The target is a flavodoxin-like domain-containing protein from Pseudomonadota.

Target sequence: MPRTLILYATTEGHTARIAERIAQVLRERGHAVEAHPADATPVGLNPAAYDGVIVGASIHYGRHPGYLRALVRGHRTALAKQPGAFFSVSLSAGGPGAKPEAARRYLETFLRQVGWRPQQTATVAGALQYSKYGVFKRLLMRMFVGVTGGDTDTSRDYEYTDWDAVERFADAFARRMKQA

Starting minibinder sequence: NDAAELAEAFFKAFLDEFQEFQKIYSEDDEDDEDDEDARLNKAEGMAELKEMFKQALAVLKEYLKKESQ

Modelled complex:
């Protein structure tokens, strides 16, 4: 039974939902999956003890969280020896006002900065979760999103995530693990 | 009063986002400035933050103008 580690960095919960869907697909493929928030990992976490590692993170202001960069750098040697995958979650990756080249650039910059070359990467469209904002942040986001051509009805949340693509990402990782 | 409370709430919301931007770019002591893509990413993030503030300020100014009539 392949043992897969999933580490994810999320601020609003959507990246955690993507990580959970990936875990579900892998478990259906016979993997033993451990998924942890990257800022709340168990003491003594050792990526080398797993048969493969998936890392995922959201983008804020063009960059993934610094605690994730530090975590990946600190485990770089172990991650280089394992089948690996990285997914980057952003509104740039899909939805109204998407900038796919920017989404790819954010992902590539992160991997270069931490010195990790996973065999598999994806940019994943995120969600616009007005319901998780206080009144004034909701207004700020509505104003900014309106200028960029996005969805401005703040009475609802929007998901731009292609869940079939997320499941295909997980399936591709499982196939790569079999070949390793 | 209500106008002062609104202005304070807008600036607090913006300061929270600005502090997040600073945290994102100051949590890593190693310098990204030799990486052209990293510089572009940061510039785009700062431009996003500036545009957000510009739009919020415009809304606040319009509201305060109406309250003074």
């Amino acid at each position: 039974m392949p043992r897969t580690l999933i580490l994810y960095a999320t601020t609003e919960g959507h990246t955690a939902r993507i990580a959970e869907r990936i875990a579900q697909v892998l478990r259906e493929r016979g993997h033993a999956v451990e998924a942890h928030p990257a800022d709340a990992t168990p003491v003594g976490l050792n990526p080398a003890a797993y048969d493969g590692v998936i890392v995922g993170a959201s983008i804020h202001y063009g960059r993934h969280p610094g605690y994730l960069r530090a975590l990946v750098r600190g485990h770089r040697t172990a991650l280089a020896k394992q089948p690996g995958a990285f997914f980057s979650v952003s509104l740039s990756a899909g939805g109204p006002g998407a900038k796919p080249e920017a989404a790819r650039r954010y992902l590539e910059t992160f991997l270069r900065q931490v010195g990790w070359r996973p065999q598999q990467t994806a940019t994943v469209a995120g969600a616009l979760q007005y319901s998780k904002y206080g009144v004034f942040k909701r207004l700020l986001m509505r104003m900014f999103v309106g200028v960029t051509g996005g969805d401005t009805d703040t009475s609802r949340d929007y998901e731009y995530t292609d869940w079939d693509a997320v499941e295909r990402f997980a399936d591709a990782f499982a196939r790569r693990m079999k070949q390793a | 009063n209500d106008a002062a409370e609104l202005a304070e709430a807008f600036f607090k919301a913006f300061l929270d986002e600005f502090q997040e931007f600073q945290k994102i770019y100051s949590e890593d002591d190693e310098d990204d400035e030799d990486d052209e893509d990293a510089r572009l990413n940061k510039a785009e993030g700062m431009a996003e933050l500036k545009e957000m503030f510009k739009q919020a300020l415009a809304v606040l100014k319009e509201y305060l103008k109406k309250e003074s009539q």

All structures and binding outcomes here are computed predictions rather than measurements.

## Variant 1: D37N

D37N is predicted to impair binding relative to the starting design, which is the first template (the best design so far). Binder Asp37, in helix 3, lies against target Arg105 and forms a salt bridge with target Arg112. Asparagine keeps the Arg105 contact but loses the bridge, suggesting that the negative charge matters. Binder Asp28 and Glu48 also part from target Arg73 and Tyr61, respectively. The edit is dropped.

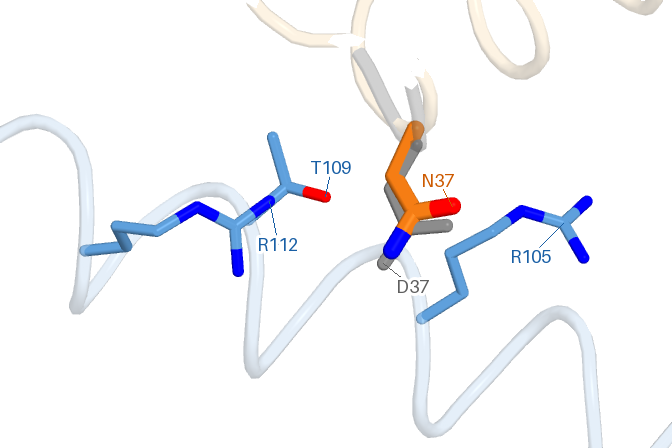
D37N with target Arg105, Thr109 and Arg112, showing the old side chain in gray, the new one in orange and target residues in blue. These views use one predicted model apiece and draw its polar contacts as dashes; a bond that most other predictions lack is treated as absent in the text.

## Variant 2: E44L+E48K

For E44L+E48K, the computed call is no real difference. Binder Glu44 pairs with target Arg105 and hydrogen-bonds to Tyr106, while binder Glu48 rests on target Tyr61 and Phe144. Neither replacement holds a stable contact, and binder Phe10 leaves target Phe136 and Leu139. The contacts do not explain why these losses are tolerated. The template is unchanged.

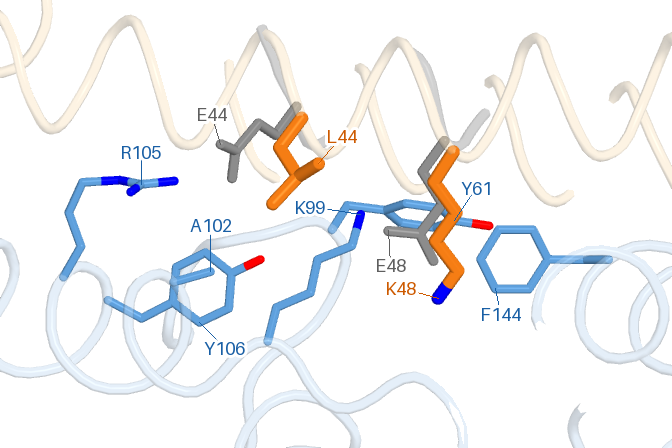
E44L+E48K with target Tyr61, Arg105, Tyr106 and Phe144.

## Variant 3: E20Q+I24V

The E20Q+I24V variant is modelled to bind about as tightly as the template. Both binder positions lose their packing against target His60, and position 24 also leaves target Tyr61. Binder Val24 still contacts target Arg63 and makes backbone hydrogen bonds to it and, newly, to Arg69, which may compensate. Binder Glu27 separates from target Gly66. Neither edit is kept.

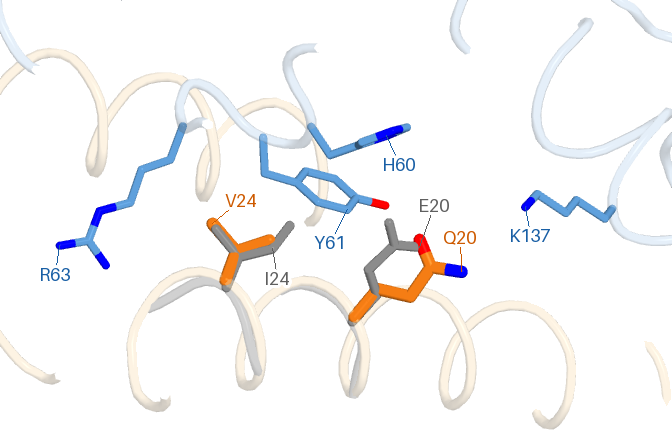
E20Q+I24V with target His60, Tyr61, Arg63 and Lys137.

## Variant 4: D35Q

If the binder undergoes D35Q, the complex is expected to form less readily. Asp35, in a binder loop, forms a salt bridge with target Arg112, whereas neutral glutamine finds no lasting partner. As with D37N, removing an acid that faces this arginine is the likely cost. The template retains Asp35.

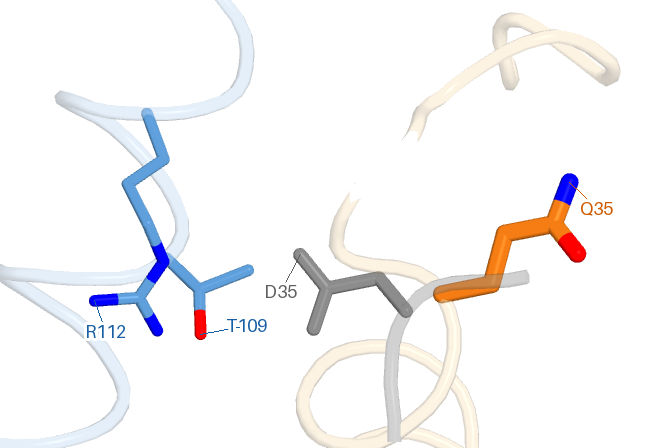
D35Q with target Thr109 and Arg112.

## Variant 5: D37E

Compared with the template, the binder carrying D37E shows essentially no change in predicted affinity. Glutamate preserves both the packing against target Arg105 and the bridge to Arg112, although contacts shift elsewhere. Taken with D37N, this suggests that charge matters more than side-chain length at binder position 37. The edit is not carried forward.

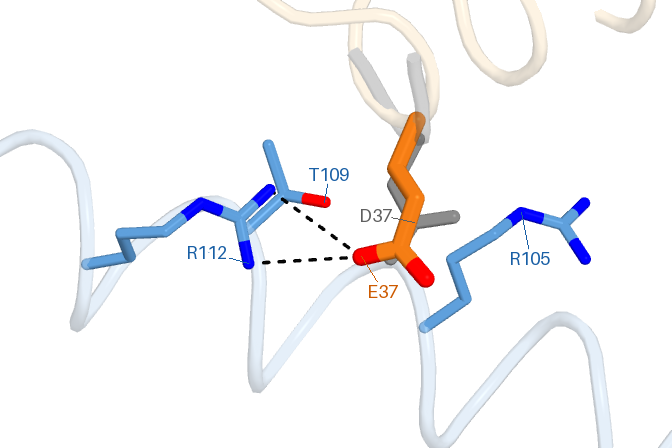
D37E with target Arg105, Thr109 and Arg112.

## Variant 6: A9G

In the A9G variant, the predicted interaction with the target is strengthened. Ala9, in binder helix 1, sits against target Phe136, which glycine only grazes. Binder Leu6 also loosens from that ring, and binder Asp28 loses its bridge to target Arg69. Removing the methyl group may let the helix settle differently, but these lost contacts do not explain the gain. This variant becomes the template.

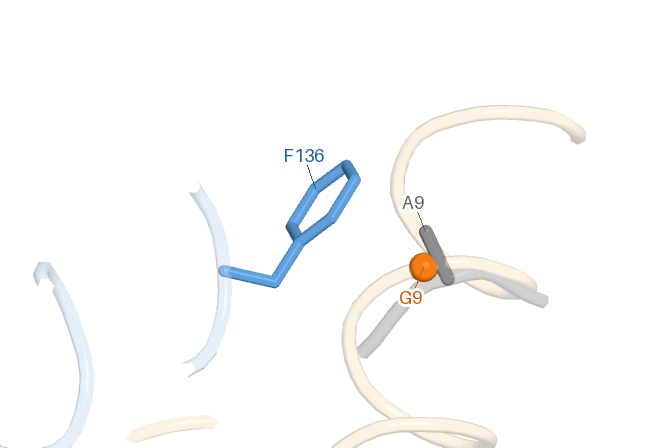
A9G with target Phe136.

## Variant 7: E20T+A38L

E20T+A38L appears to have little effect on modelled binding. Binder position 20 gives up target His60 and only brushes Tyr61. In helix 3, binder Ala38 scarcely reaches target Thr109 and Gln113, whereas the larger leucine packs against both and against Arg63. The changes may offset each other, or each may matter little. Neither is adopted.

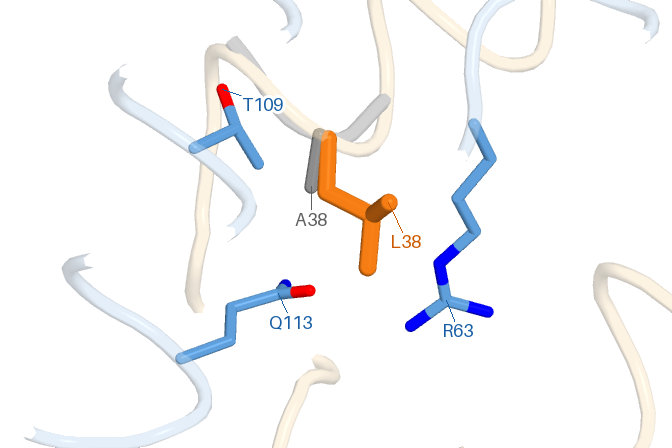
A38L with target Arg63, Thr109 and Gln113.

## Variant 8: E48Q+Q55G

For E48Q+Q55G, the prediction is better binding. Binder Gln48 lies against target Tyr61 and Phe144 as glutamate did, while Gly55 largely gives up the contact Gln55 made with target Met143. Binder Val59 also leaves Met143, binder Met52 gains target Met141, and binder Asp28 regains its bridge to target Arg69.

A neutral amide may suit the aromatic surface better than a carboxylate, or glycine may let helix 3 reseat, but neither edit is tested alone. Both join A9G in the template.

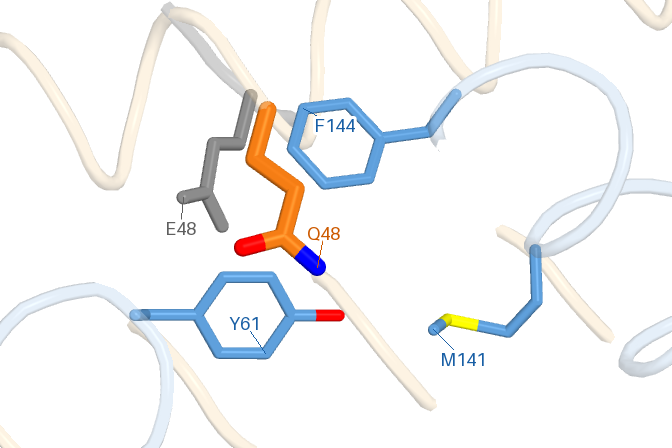
E48Q with target Tyr61, Met141 and Phe144.

## Variant 9: L6I+L40I

The L6I+L40I variant is predicted to bind about as tightly as the template. Binder position 6 remains at the fringe of target Phe136, and position 40 still leans on target Arg105, as is plausible for swaps that conserve size and hydrophobicity. Binder Val59 picks up target Leu139 without evident benefit. The template stands.

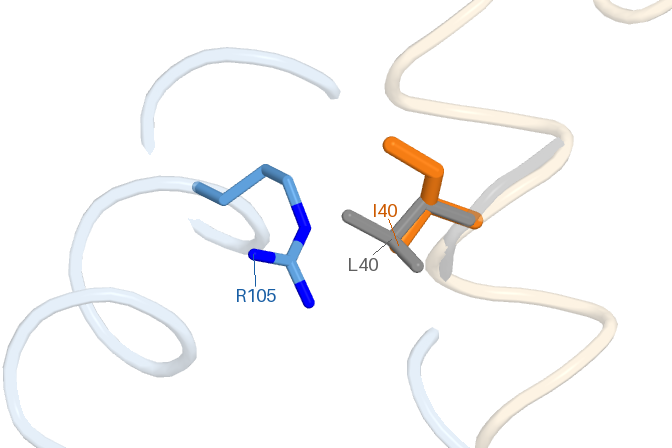
L40I with target Arg105.

## Variant 10: Y25W

With Y25W, the complex is expected to form about as readily as before. Tyr25, in binder helix 1, hydrogen-bonds to the backbone of target Tyr61 and packs against Arg63. Tryptophan does the same, probably because it also combines an aromatic face with a hydrogen-bond donor. Binder Glu20 gains contact with target Tyr61. The edit is not retained.

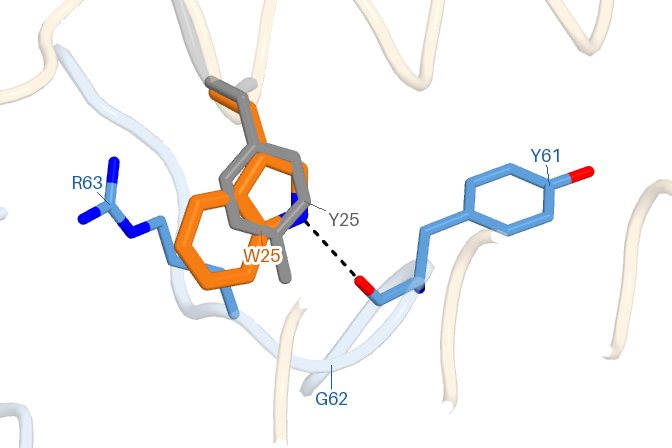
Y25W with target Tyr61, Gly62 and Arg63.

## Variant 11: D28A

Relative to the template, the binder carrying D28A shows no appreciable change in computed affinity. Alanine loses the packing and salt bridges that binder Asp28 makes with target Arg63 and Arg69. Its loop neighbour Asp29 now pairs with Arg63, which may cushion the loss. Asp28 stays in the template.

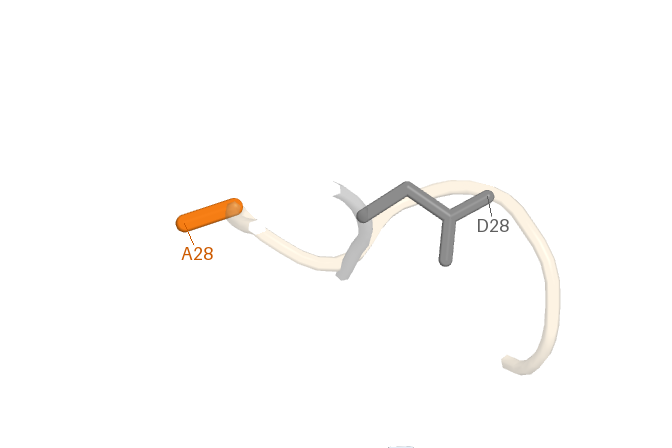
D28A, with the old binder laid onto the new pose and no target residue near enough to draw.

## Variant 12: E5M

In the E5M variant, the modelled interaction is preserved. Position 5, in binder helix 1, only skims target Phe136 with either side chain, so it seems too peripheral for added hydrophobicity to help. Elsewhere, binder Glu20 settles against target Tyr61. The edit is set aside.

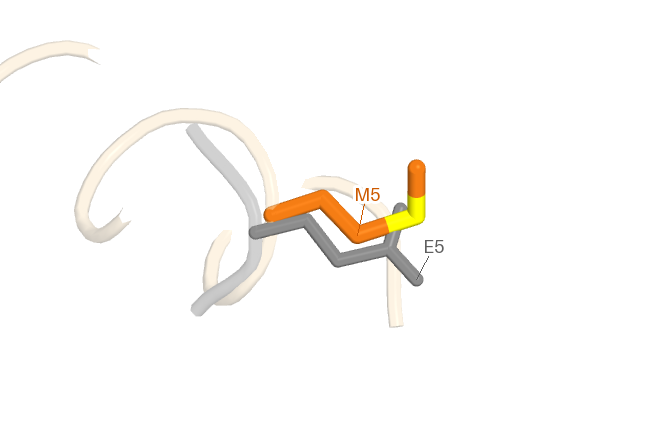
E5M, with no target residue near enough to draw.

## Variant 13: D28A+D29T

D28A+D29T appears to leave predicted binding unaffected. Binder position 28 loses its bridges to target Arg63 and Arg69, and position 29 loses its bridge to target Arg73. Compensation by binder Asp29 therefore seems unnecessary for D28A to be tolerated. These loop acids may contribute little, perhaps because water competes for their charges. Neither edit is kept.

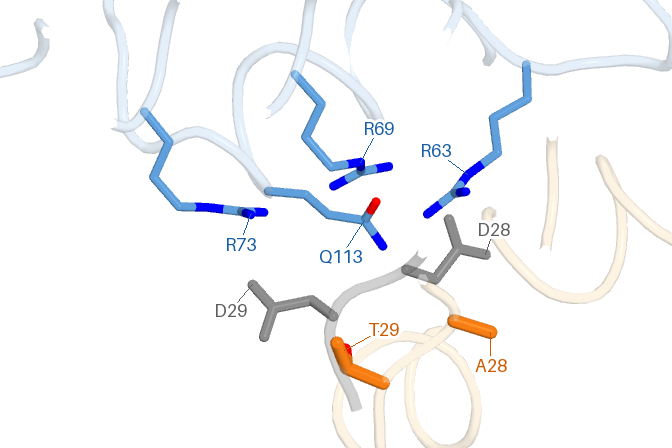
D28A+D29T with target Arg63, Arg69, Arg73 and Gln113.

## Variant 14: L49F

For L49F, the computed call is worse binding. Position 49, in binder helix 3, contacts target Tyr61 with either side chain, but the surrounding packing changes. Binder Phe10 loses target Leu139 and Leu140, and binder Glu51 loses target Phe144. Binder Met52 gains Phe144, while binder Ala56 and Val59 reach Leu139. The bulkier ring may force a less favorable fit across this hydrophobic patch. The template keeps Leu49.

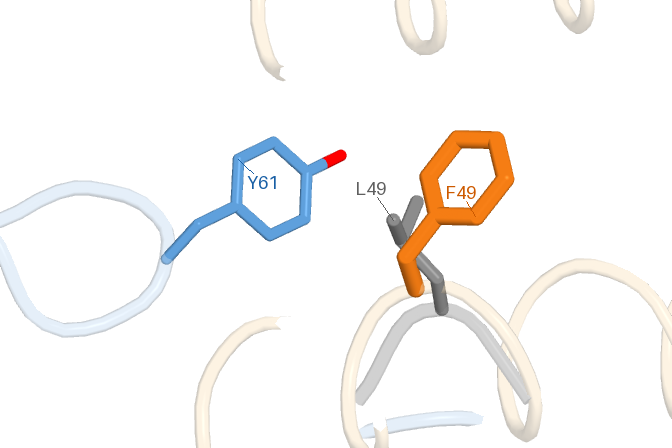
L49F with target Tyr61.

## Variant 15: Y25W+A38T

The Y25W+A38T variant is modelled to bind about as tightly as the template. Binder Trp25 again reproduces the contacts of tyrosine, and Thr38 adds a hydrogen bond to target Gln113 that the alanine side chain cannot make. Meanwhile, binder Asp32 loses target Arg63 and Gln113, and binder Asp37 loses its bridge to target Arg112. The new bond, together with binder Glu20 meeting target Tyr61, may balance these losses. Neither edit is adopted.

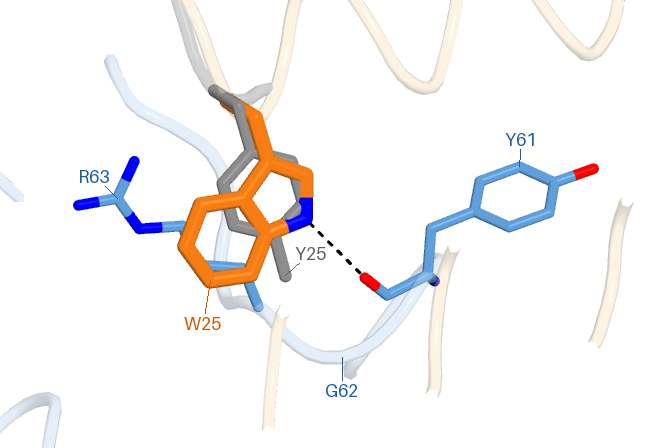
Y25W with target Tyr61, Gly62 and Arg63.

## Final design

The best design is variant 8, which carries A9G+E48Q+Q55G and is predicted to bind far better than the starting design.

Final sequence: NDAAELAEGFFKAFLDEFQEFQKIYSEDDEDDEDDEDARLNKAEGMAQLKEMFKGALAVLKEYLKKESQ

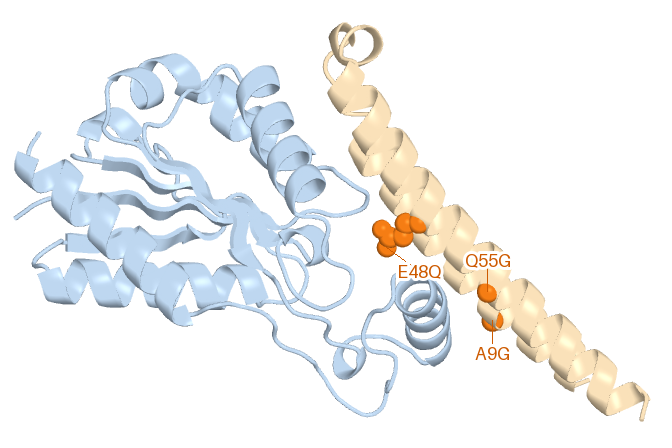
The final complex, with the target in pale blue, the binder in pale orange and side chains that differ from the start as orange spheres.

## What the target wants from a binder

The predictions favor acids facing target Arg112: aspartate at binder position 35, and aspartate or glutamate at 37. A neutral amide at either site weakens predicted binding, although variant 15 shows that the bridge from 37 can lapse amid other changes. Not every salt bridge matters equally, since the acids at binder positions 28, 29 and 44 are replaceable in the combinations tried.

Around target Tyr61 and Arg63, the predictions favor leucine over phenylalanine at binder position 49 and accept either tyrosine or tryptophan as an aromatic donor at 25. Binder Glu17, Phe21 and Ile24 also line this loop, and binder Asn41 hydrogen-bonds to target Arg105 and Thr109. Of these binder residues, only Ile24 is varied, and it tolerates valine alongside E20Q.

The hydrophobic target surface from Phe136 to Val147 is covered by binder Phe10, Ala13, Gln48, Glu51 and Met52. Here the predictions favor glycine at binder position 9, and glutamine at 48 together with glycine at 55. Larger or more hydrophobic side chains at binder positions 5, 25 and 38 bring no predicted gain in the variants tried. The changes to avoid are neutralizing binder position 35 or 37 and placing a bulky ring at 49.